The target is a peptidase, with this sequence: MWLNESENELRRDLQSVASDLRWSAVELLRIAEQLRLAGNDVDAHAALRLCDLFQGDEQRLAGYAEEVKAKAISRKPHDPPENDKPRRTGA

The starting binder is a nanobody, numbered sequentially along its chain: QVQLVETGGGLVQAGGSLRLSCAASGRISGIVQTAWFRQAPGTEREFVALINKNGRALYADSVKGRFVISRDNDKNMAYLQMNSLKSEDTAIYYCGAVVILDDDDDDDDVYYLYWGQGTQVTVSS

Backbone model:
């Protein structure tokens, strides 16, 4: 299954942002526990909800990366400068 | 009110394996995610692994490839299979769960975090 370089870049970018969201969700879980221990239940509940939302966003982006791999999402190849190349035959 | 109970800890030699279990009980409408953290004496609690309601897992770099987290939604159970154990894995392991409670008021998606009391894992050389 061949991907062009532009599609490989897109796939990797989607996976990288998805990874950021997963690690952010872990950090939000740690923050929620600190808030709970401090008696701030309202903000603790909100942080837990954000943790779940970020994991859903991670799954969505990881799914898009799979769609790029499967050619369901494609990206125009990085064009060489065709019009910049001397192709005149001379008249 | 929810209780989490960890089991499966113990003494094991380096290179060995243990399987930890986390059982959640109480009036639970759903488990949003389950996570394992660990704490060695004199250190802060460290993230180990989590698994969400869709079965997606995330691992700390220090355990990736050696530990496997899983869940059984029908039994409100989560598991941590720990392989190729090293002395630095010695710690108290805590499970935590983010849950939605099954109460009479039918509250909108309010998420609660509960922790177990921990189970000791000791890896000897």
């Amino acid at each position: 299954m061949w991907l062009n370089e532009s599609e490989n870049e897109l796939r990797r970018d989607l996976q990288s942002v998805a990874s950021d969201l997963r690690w952010s969700a872990v950090e939000l879980l740690r923050i929620a526990e600190q808030l709970r221990l401090a008696g701030n239940d309202v903000d603790a509940h909100a942080a837990l909800r954000l943790c779940d939302l970020f994991q859903g966003d991670e799954q969505r982006l990881a799914g898009y990366a799979e769609e790029v791999k499967a050619k369901a999402i494609s990206r125009k190849p990085h064009d060489p400068p065709e019009n910049d190349k001397p192709r005149r035959t001379g008249a | 009110q929810v209780q989490l109970v960890e089991t499966g800890g113990g003494l094991v030699q380096a290179g060995g394996s243990l399987r930890l279990s986390c059982a959640a009980s109480g009036r639970i409408s759903g488990i949003v995610q389950t996570a394992w953290f660990r704490q060695a004496p004199g250190t802060e609690r460290e993230f180990v692994a989590l698994i969400n309601k869709n079965g997606r897992a995330l691992y700390a770099d220090s355990v990736k490839g050696r530990f496997v987290i899983s869940r059984d939604n029908d039994k409100n159970m989560a598991y941590l299979q720990m392989n190729s154990l090293k002395s630095e894995d010695t710690a108290i392991y805590y499970c935590g769960a983010v849950v939605i409670l099954d109460d009479d008021d039918d509250d909108d998606d309010v998420y609660y975090l509960y922790w177990g009391q921990g189970t000791q894992v000791t890896v000897s050389s």

All structures and effects on binding below are computed estimates, and none has been tested experimentally.

## Mutant 1

Does Gln33Met + Asp109Glu + Tyr111Phe hurt the starting design's binding? No, it is predicted to help. In CDR1, Met33 trades glutamine's hydrogen bond to the target's Gln55 for packing against Cys51, Asp52 and Gln55. In CDR3, Glu109 keeps the backbone hydrogen bond to the target's Arg49. Phe111 loses tyrosine's hydrogen bond to the target's Asp52 but still lies against Leu48, Arg49 and Asp52. Methionine's broader nonpolar contact may be the benefit, though no edit is isolated. This mutant becomes the reference.

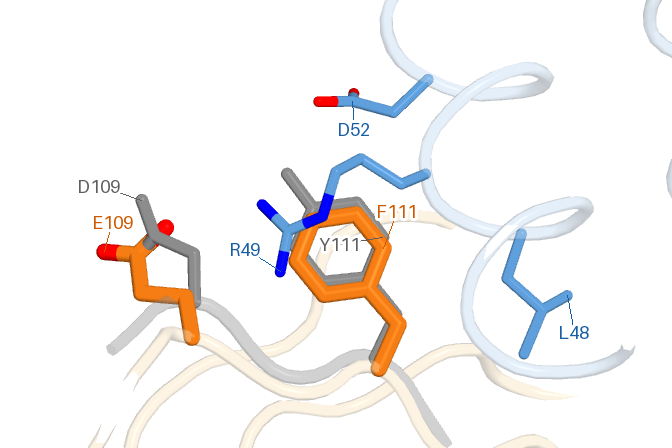
Tyr111Phe and Asp109Glu, with old side chains in gray, new ones in orange, and the target's Leu48, Arg49 and Asp52 in blue. Here and below, any dashes link polar atoms that lie close in one sampled model; some don't hold up in repeat predictions, and the text doesn't count them.

## Mutant 2

Consider Tyr112Thr + Leu113Glu. Does it raise, lower or preserve binding? It lowers predicted binding. In CDR3, Thr112 gives up tyrosine's contact with the target's His45. Leu113 rests on the target's Leu29, Glu33 and Leu48, whereas Glu113 leaves Leu29 and forms a salt bridge with Arg36 and a hydrogen bond to the Glu33 backbone. These polar links apparently fail to repay the lost packing. The reference stays.

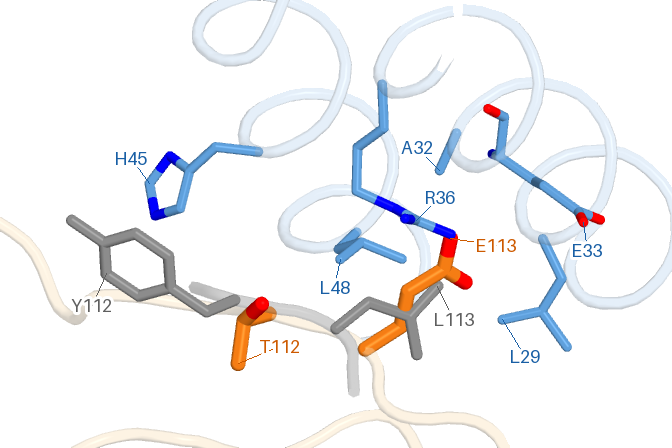
Leu113Glu and Tyr112Thr near the target's Leu29, Glu33, Arg36, His45 and Leu48.

## Mutant 3

Determine whether binding rises after Val110Asp. No, the prediction stays flat. Both side chains at this CDR3 position lean on the target's His45, and the added charge finds no salt bridge. The contact seems not to need a hydrophobic residue. The reference keeps Val110.

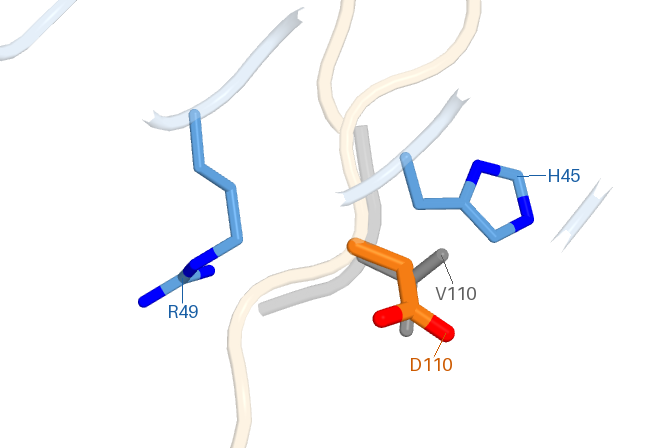
Val110Asp beside the target's His45 and Arg49.

## Mutant 4

Does Tyr59Met hurt binding? No, modeled binding is essentially unchanged. This CDR2 position only grazes the target's Trp23 with either residue, so exchanging a ring for a flexible chain probably has little to disturb. The edit is not kept.

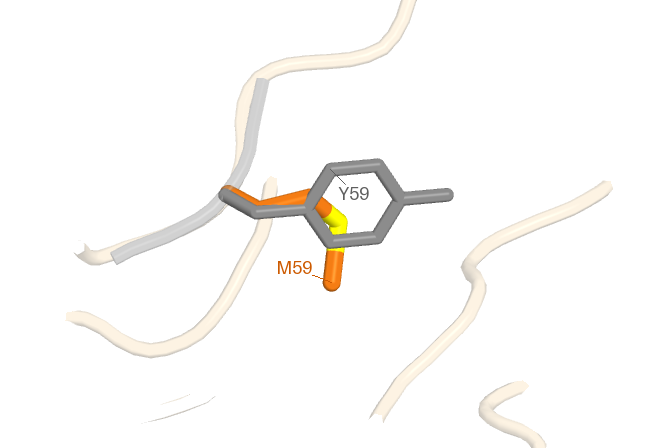
Tyr59Met, with no target residue close enough to be drawn.

## Mutant 5

Consider Asn54Gln + Leu58Ala + Tyr112Phe. Which way does binding move? It is predicted to fall. In CDR2, the longer Gln54 makes fuller contact with the target's Gln59, while in CDR3, Phe112 meets His45 as tyrosine does. The visible loss is at binder position 58, where leucine covers the target's Arg22 and Trp23 but alanine reaches only Arg22. Uncovering the tryptophan is a plausible cause, although the edits are not separated. The reference stands.

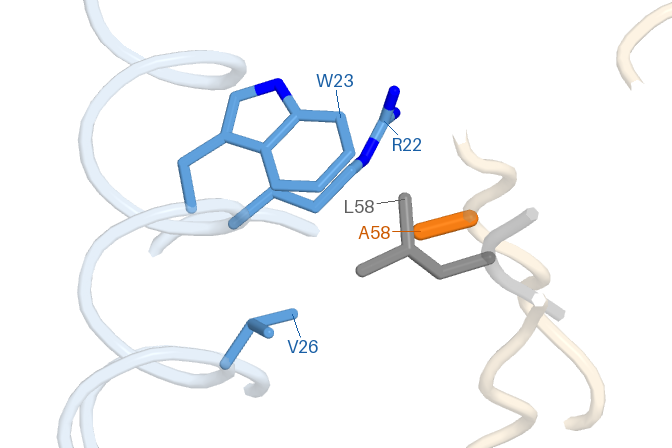
Leu58Ala facing the target's Arg22, Trp23 and Val26.

## Mutant 6

Determine whether binding rises after Asn54Ser + Arg56Glu + Leu113Phe. No, predicted binding falls sharply. Ser54 gains a hydrogen bond to the target's Gln59, but the charge reversal in the same loop replaces Arg56's salt bridge to the target's Glu58 with a meeting of negative charges. Phe113 keeps the target's Leu29 and Leu48 but loses Glu33, and the binder's Met33 slips off Asp52 and Gln55. Repulsion likely contributes, perhaps along with a poorer fit at 113. None of these edits is kept.

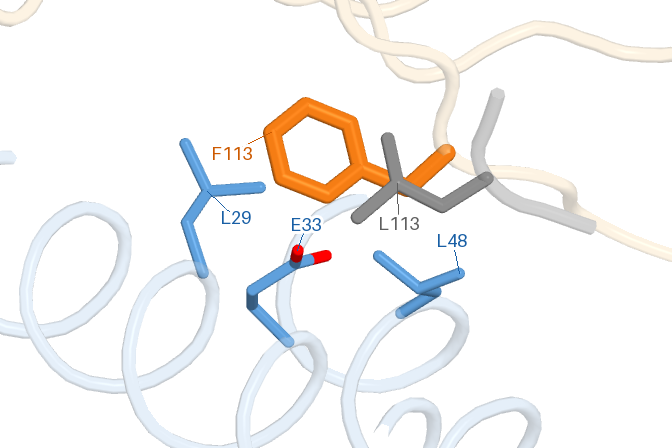
Leu113Phe among the target's Leu29, Glu33 and Leu48.

## Mutant 7

Does Arg56Tyr hurt binding? Yes, it is predicted to. Tyrosine still lies against the target's Glu58 and Gln59, but offers Glu58 a neutral hydrogen bond in place of a salt bridge. The binder's Met33 also loses the target's Gln55, and its Leu58 loses Trp23. This lone edit suggests that arginine's pairing with Glu58 is worth the nearby like charge of the target's Arg22. Arg56 remains.

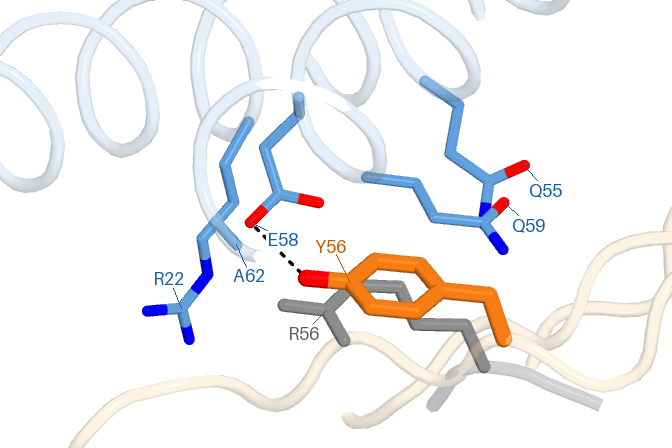
Arg56Tyr near the target's Arg22, Glu58 and Gln59.

## Mutant 8

Consider Leu58Ile. Does it raise, lower or preserve binding? It raises predicted binding. Both residues sit against the target's Arg22 and Trp23, so the contacts alone do not explain the gain. Isoleucine has the same size but branches nearer the backbone, which may fit this surface better or steady CDR2. This mutant is the new reference.

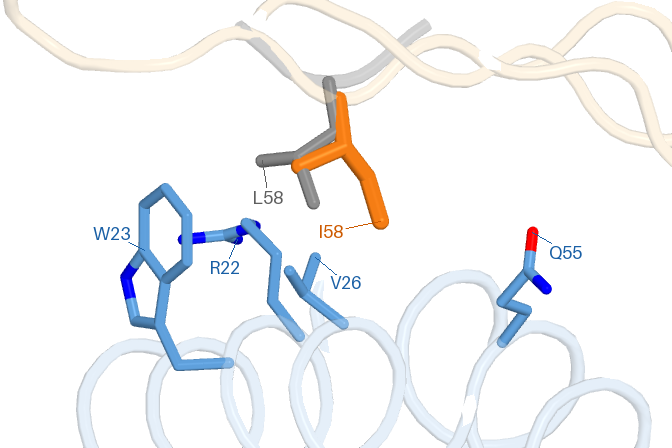
Leu58Ile against the target's Arg22, Trp23 and Val26.

## Mutant 9

Determine whether binding rises after Tyr59Phe + Phe111Tyr. No, it is expected to stay level. Phe59 remains at the fringe of the target's Trp23. Tyr111 regains its hydrogen bond to the target's Asp52 and packs less against His45, while keeping the backbone bond to that histidine. Either ring seems acceptable, which hints that mutant 1 owes its gain to its other edits. The reference is unchanged.

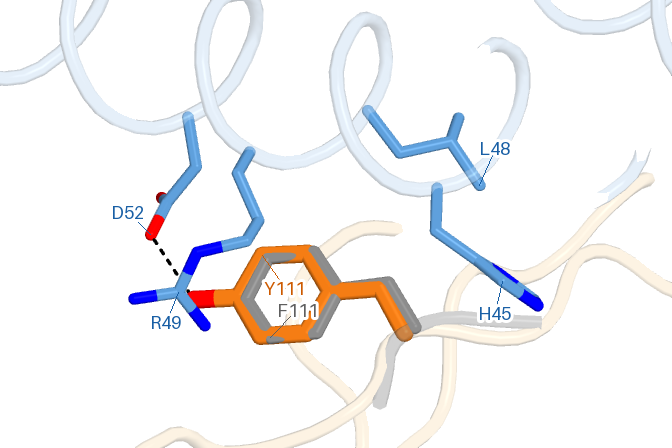
Phe111Tyr beside the target's His45, Leu48, Arg49 and Asp52.

## Mutant 10

Does Val110Thr hurt binding? No, the computed effect is negligible. Threonine keeps valine's branched shape and its contact with the target's His45 while adding a hydroxyl. Together with the aspartate result, this suggests the position is indifferent to polarity. Val110 stays.

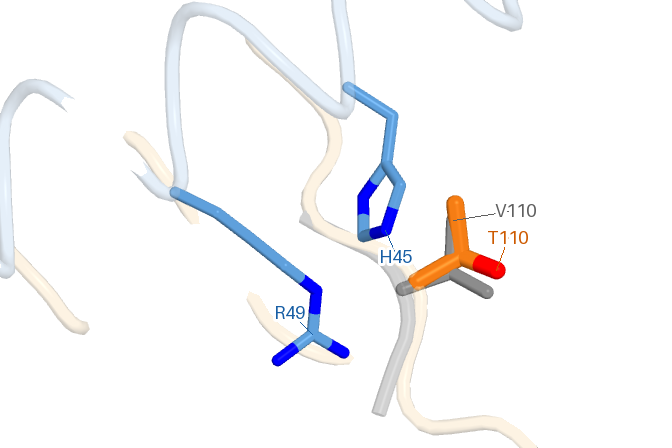
Val110Thr next to the target's His45 and Arg49.

## Mutant 11

Consider Met33Tyr + Lys53Arg + Ile58Leu. What happens to binding? It drops steeply in the model. Tyr33 leaves the target's Asp52, reaches Ala25 and Gln55, and hydrogen-bonds to the Cys51 backbone. In CDR2, Arg53 preserves lysine's salt bridge to the target's Asp52 and adds contact with Gln55, while Leu58 undoes the earlier gain.

Farther off, the binder's Phe37 loses the target's Leu29, and Phe111 loses its backbone bond to His45. The bulkier residues may shift the binder out of place, but their shares of the loss are unknown. The reference holds.

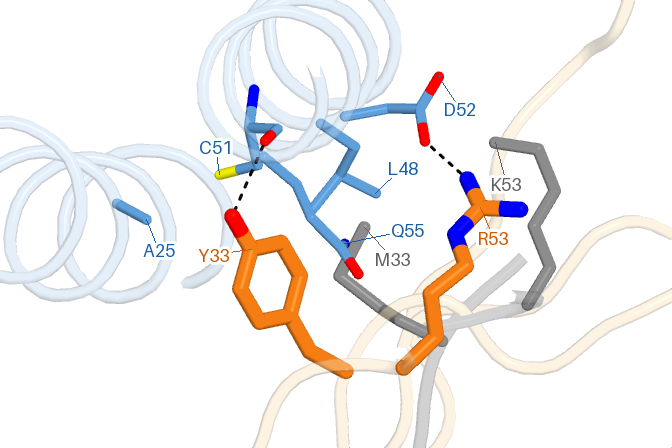
Met33Tyr and Lys53Arg around the target's Ala25, Cys51, Asp52 and Gln55.

## Mutant 12

Determine whether binding rises after Arg56Tyr + Ile58Trp. No, a large fall is predicted. Tyr56 again gives up the salt bridge to the target's Glu58. Trp58 keeps the target's Arg22 but leaves Trp23 for Ala25 and Gln55. The loss exceeds that of Arg56Tyr alone on the earlier reference, suggesting that tryptophan is too large for isoleucine's place. Neither edit is kept.

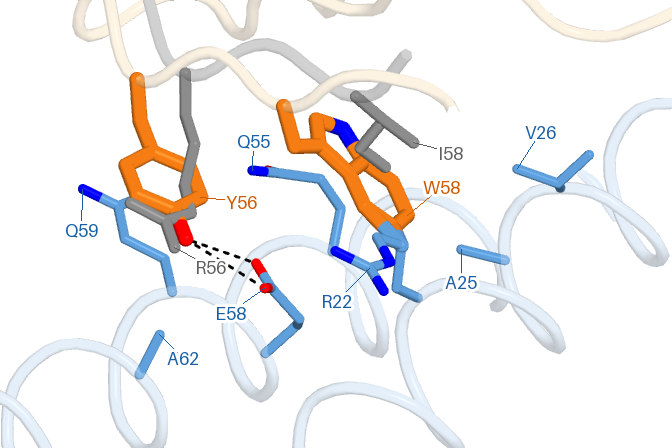
Ile58Trp and Arg56Tyr near the target's Arg22, Ala25, Gln55, Glu58 and Gln59.

## Mutant 13

Does Tyr59Trp + Tyr112Pro + Leu113Thr hurt binding? Yes, the predicted harm is severe, and the mutant's position on the target is too uncertain to assign contacts. In the reference, Tyr59 and Tyr112 only brush the target, whereas Leu113 nestles against its Leu29, Glu33 and Leu48. Threonine may leave that patch underfilled, and proline may distort CDR3, but both ideas are conjecture. The reference stays.

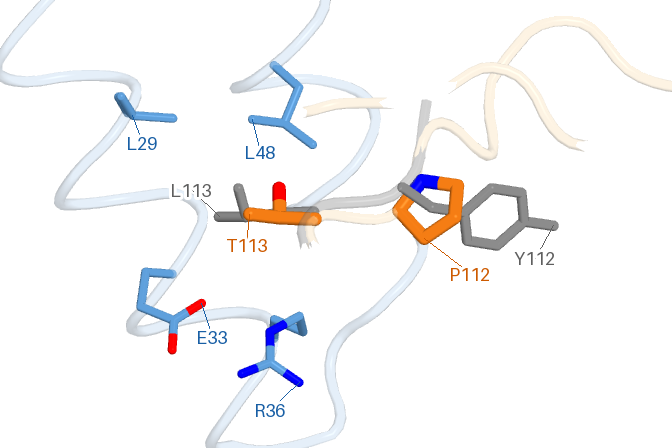
Leu113Thr and Tyr112Pro, laid onto the reference's pose, near the target's Leu29, Glu33, Arg36 and Leu48.

## Mutant 14

Consider Leu50Tyr. Does it raise, lower or preserve binding? It preserves modeled binding. Leucine at this CDR2 position hardly reaches the target's Leu29 and Gln55, while the larger tyrosine settles against Val26 and Gln55. The binder's Asn52 gains a hydrogen bond to the target's Gln59, but Met33 loses its contact with Asp52. The changes may simply cancel, and Leu50 is retained.

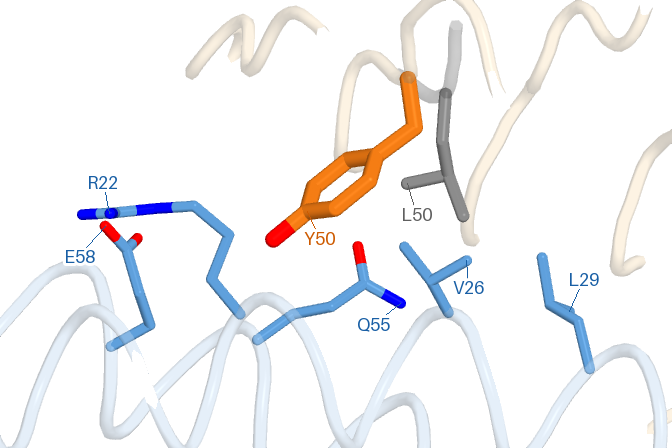
Leu50Tyr facing the target's Val26, Leu29 and Gln55.

## Mutant 15

Determine whether binding rises after Lys53Val + Arg56Tyr + Ile58Glu. No, it is predicted to fall a long way. Val53 cannot pair with the target's Asp52, and Tyr56 meets the target's Glu58, Gln59 and Ala62 without a salt bridge. The binder's new Glu58 does form one with the target's Arg22, and it hydrogen-bonds to Trp23. These gains apparently cannot offset stripping CDR2 of positive charges that face acidic residues. The reference is unchanged.

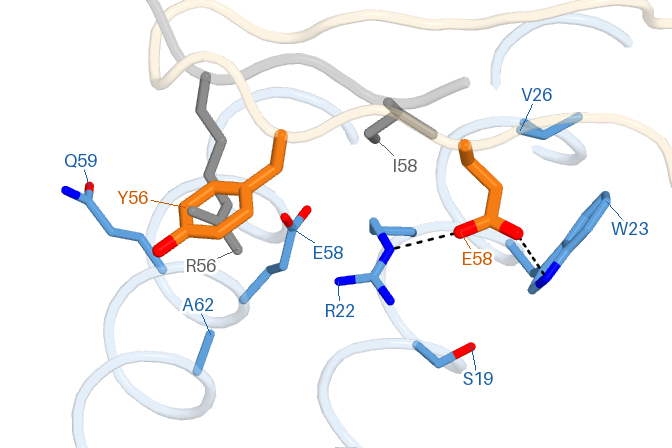
Arg56Tyr and Ile58Glu near the target's Arg22, Trp23, Glu58, Gln59 and Ala62.

## Mutant 16

Does Ala57Thr + Tyr59Met hurt binding? No, predicted binding improves. Binder position 57 has no lasting target contact with either residue, and Met59 only skims the target's Trp23. Nearby, the binder's Asn52 gains a hydrogen bond to the target's Gln55, so the effect may come indirectly through the shape of CDR2. Tyr59Met alone is neutral on an earlier reference, which points to Thr57 or the combination without settling the matter. Both edits enter the reference.

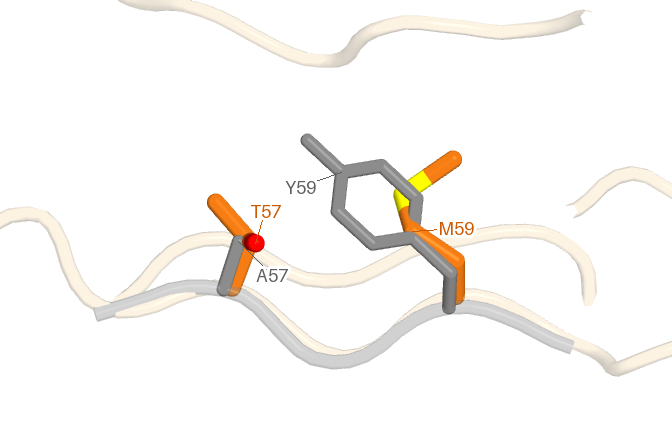
Tyr59Met and Ala57Thr, with no target residue near enough to be drawn.

## Mutant 17

Consider Met33Lys + Leu113Tyr. How does binding respond? It falls heavily in the prediction, which yields no reliable placement on the target. Lysine puts a charge where Met33 lies against the target's Cys51 and Asp52, and tyrosine puts a large polar ring where Leu113 meets Leu29, Glu33 and Leu48. Either could spoil the fit, and without new contacts the cause stays open. Neither edit is kept.

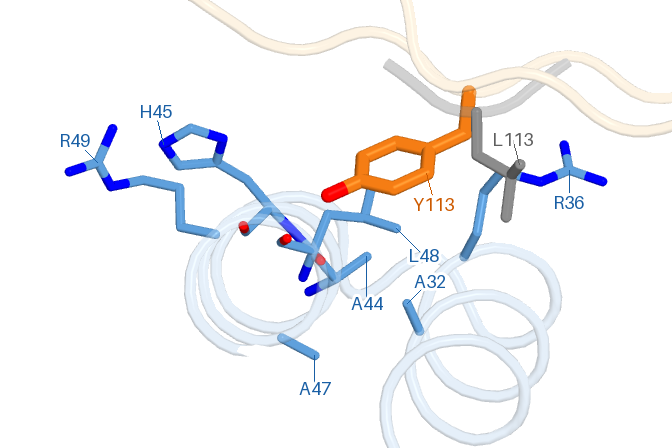
Leu113Tyr, laid onto the reference's pose, near the target's Arg36, His45, Leu48 and Arg49.

## The resulting design

The best design is mutant 16, which carries Gln33Met + Ala57Thr + Leu58Ile + Tyr59Met + Asp109Glu + Tyr111Phe. Its interface is modeled with confidence, and its predicted binding is far better than the starting design's.

Its sequence is: QVQLVETGGGLVQAGGSLRLSCAASGRISGIVMTAWFRQAPGTEREFVALINKNGRTIMADSVKGRFVISRDNDKNMAYLQMNSLKSEDTAIYYCGAVVILDDDDDDDEVFYLYWGQGTQVTVSS

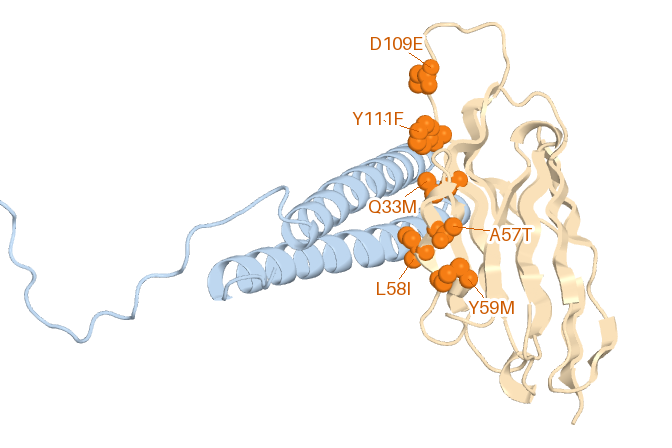
The final complex, with the target in pale blue, the binder in pale orange and the side chains that differ from the start as orange spheres.

## What this target wants

The predictions favor close nonpolar packing on the target's helices, with positive charges facing its acidic residues. The clearest preferences, each shown by a single edit, are isoleucine over leucine at binder position 58, against Arg22, Trp23 and Val26, and arginine over tyrosine at 56, paired with the target's Glu58. Combined edits also support methionine at 33 against Cys51 and Asp52, lysine at 53 beside Asp52, and leucine at 113 against Leu29, Glu33 and Leu48. At 111, either phenylalanine or tyrosine serves to cover Leu48, Arg49 and Asp52.

The binder's framework residues Phe37, Phe47 and Trp115, along with Val32, Asn52 and Val98, also contact the target but are never varied. Binder positions 50, 59 and 110 tolerate some change, and Thr57 with Met59 is favored despite little direct contact.

The predictions argue against removing or reversing the charge at 56, and more tentatively against much smaller or larger residues at 58, a bulky or charged residue at 33, and replacing Leu113. New hydrogen bonds and salt bridges give no predicted gain in the mutants that also sacrifice well-fitted packing at 113 or the charge pairs of CDR2.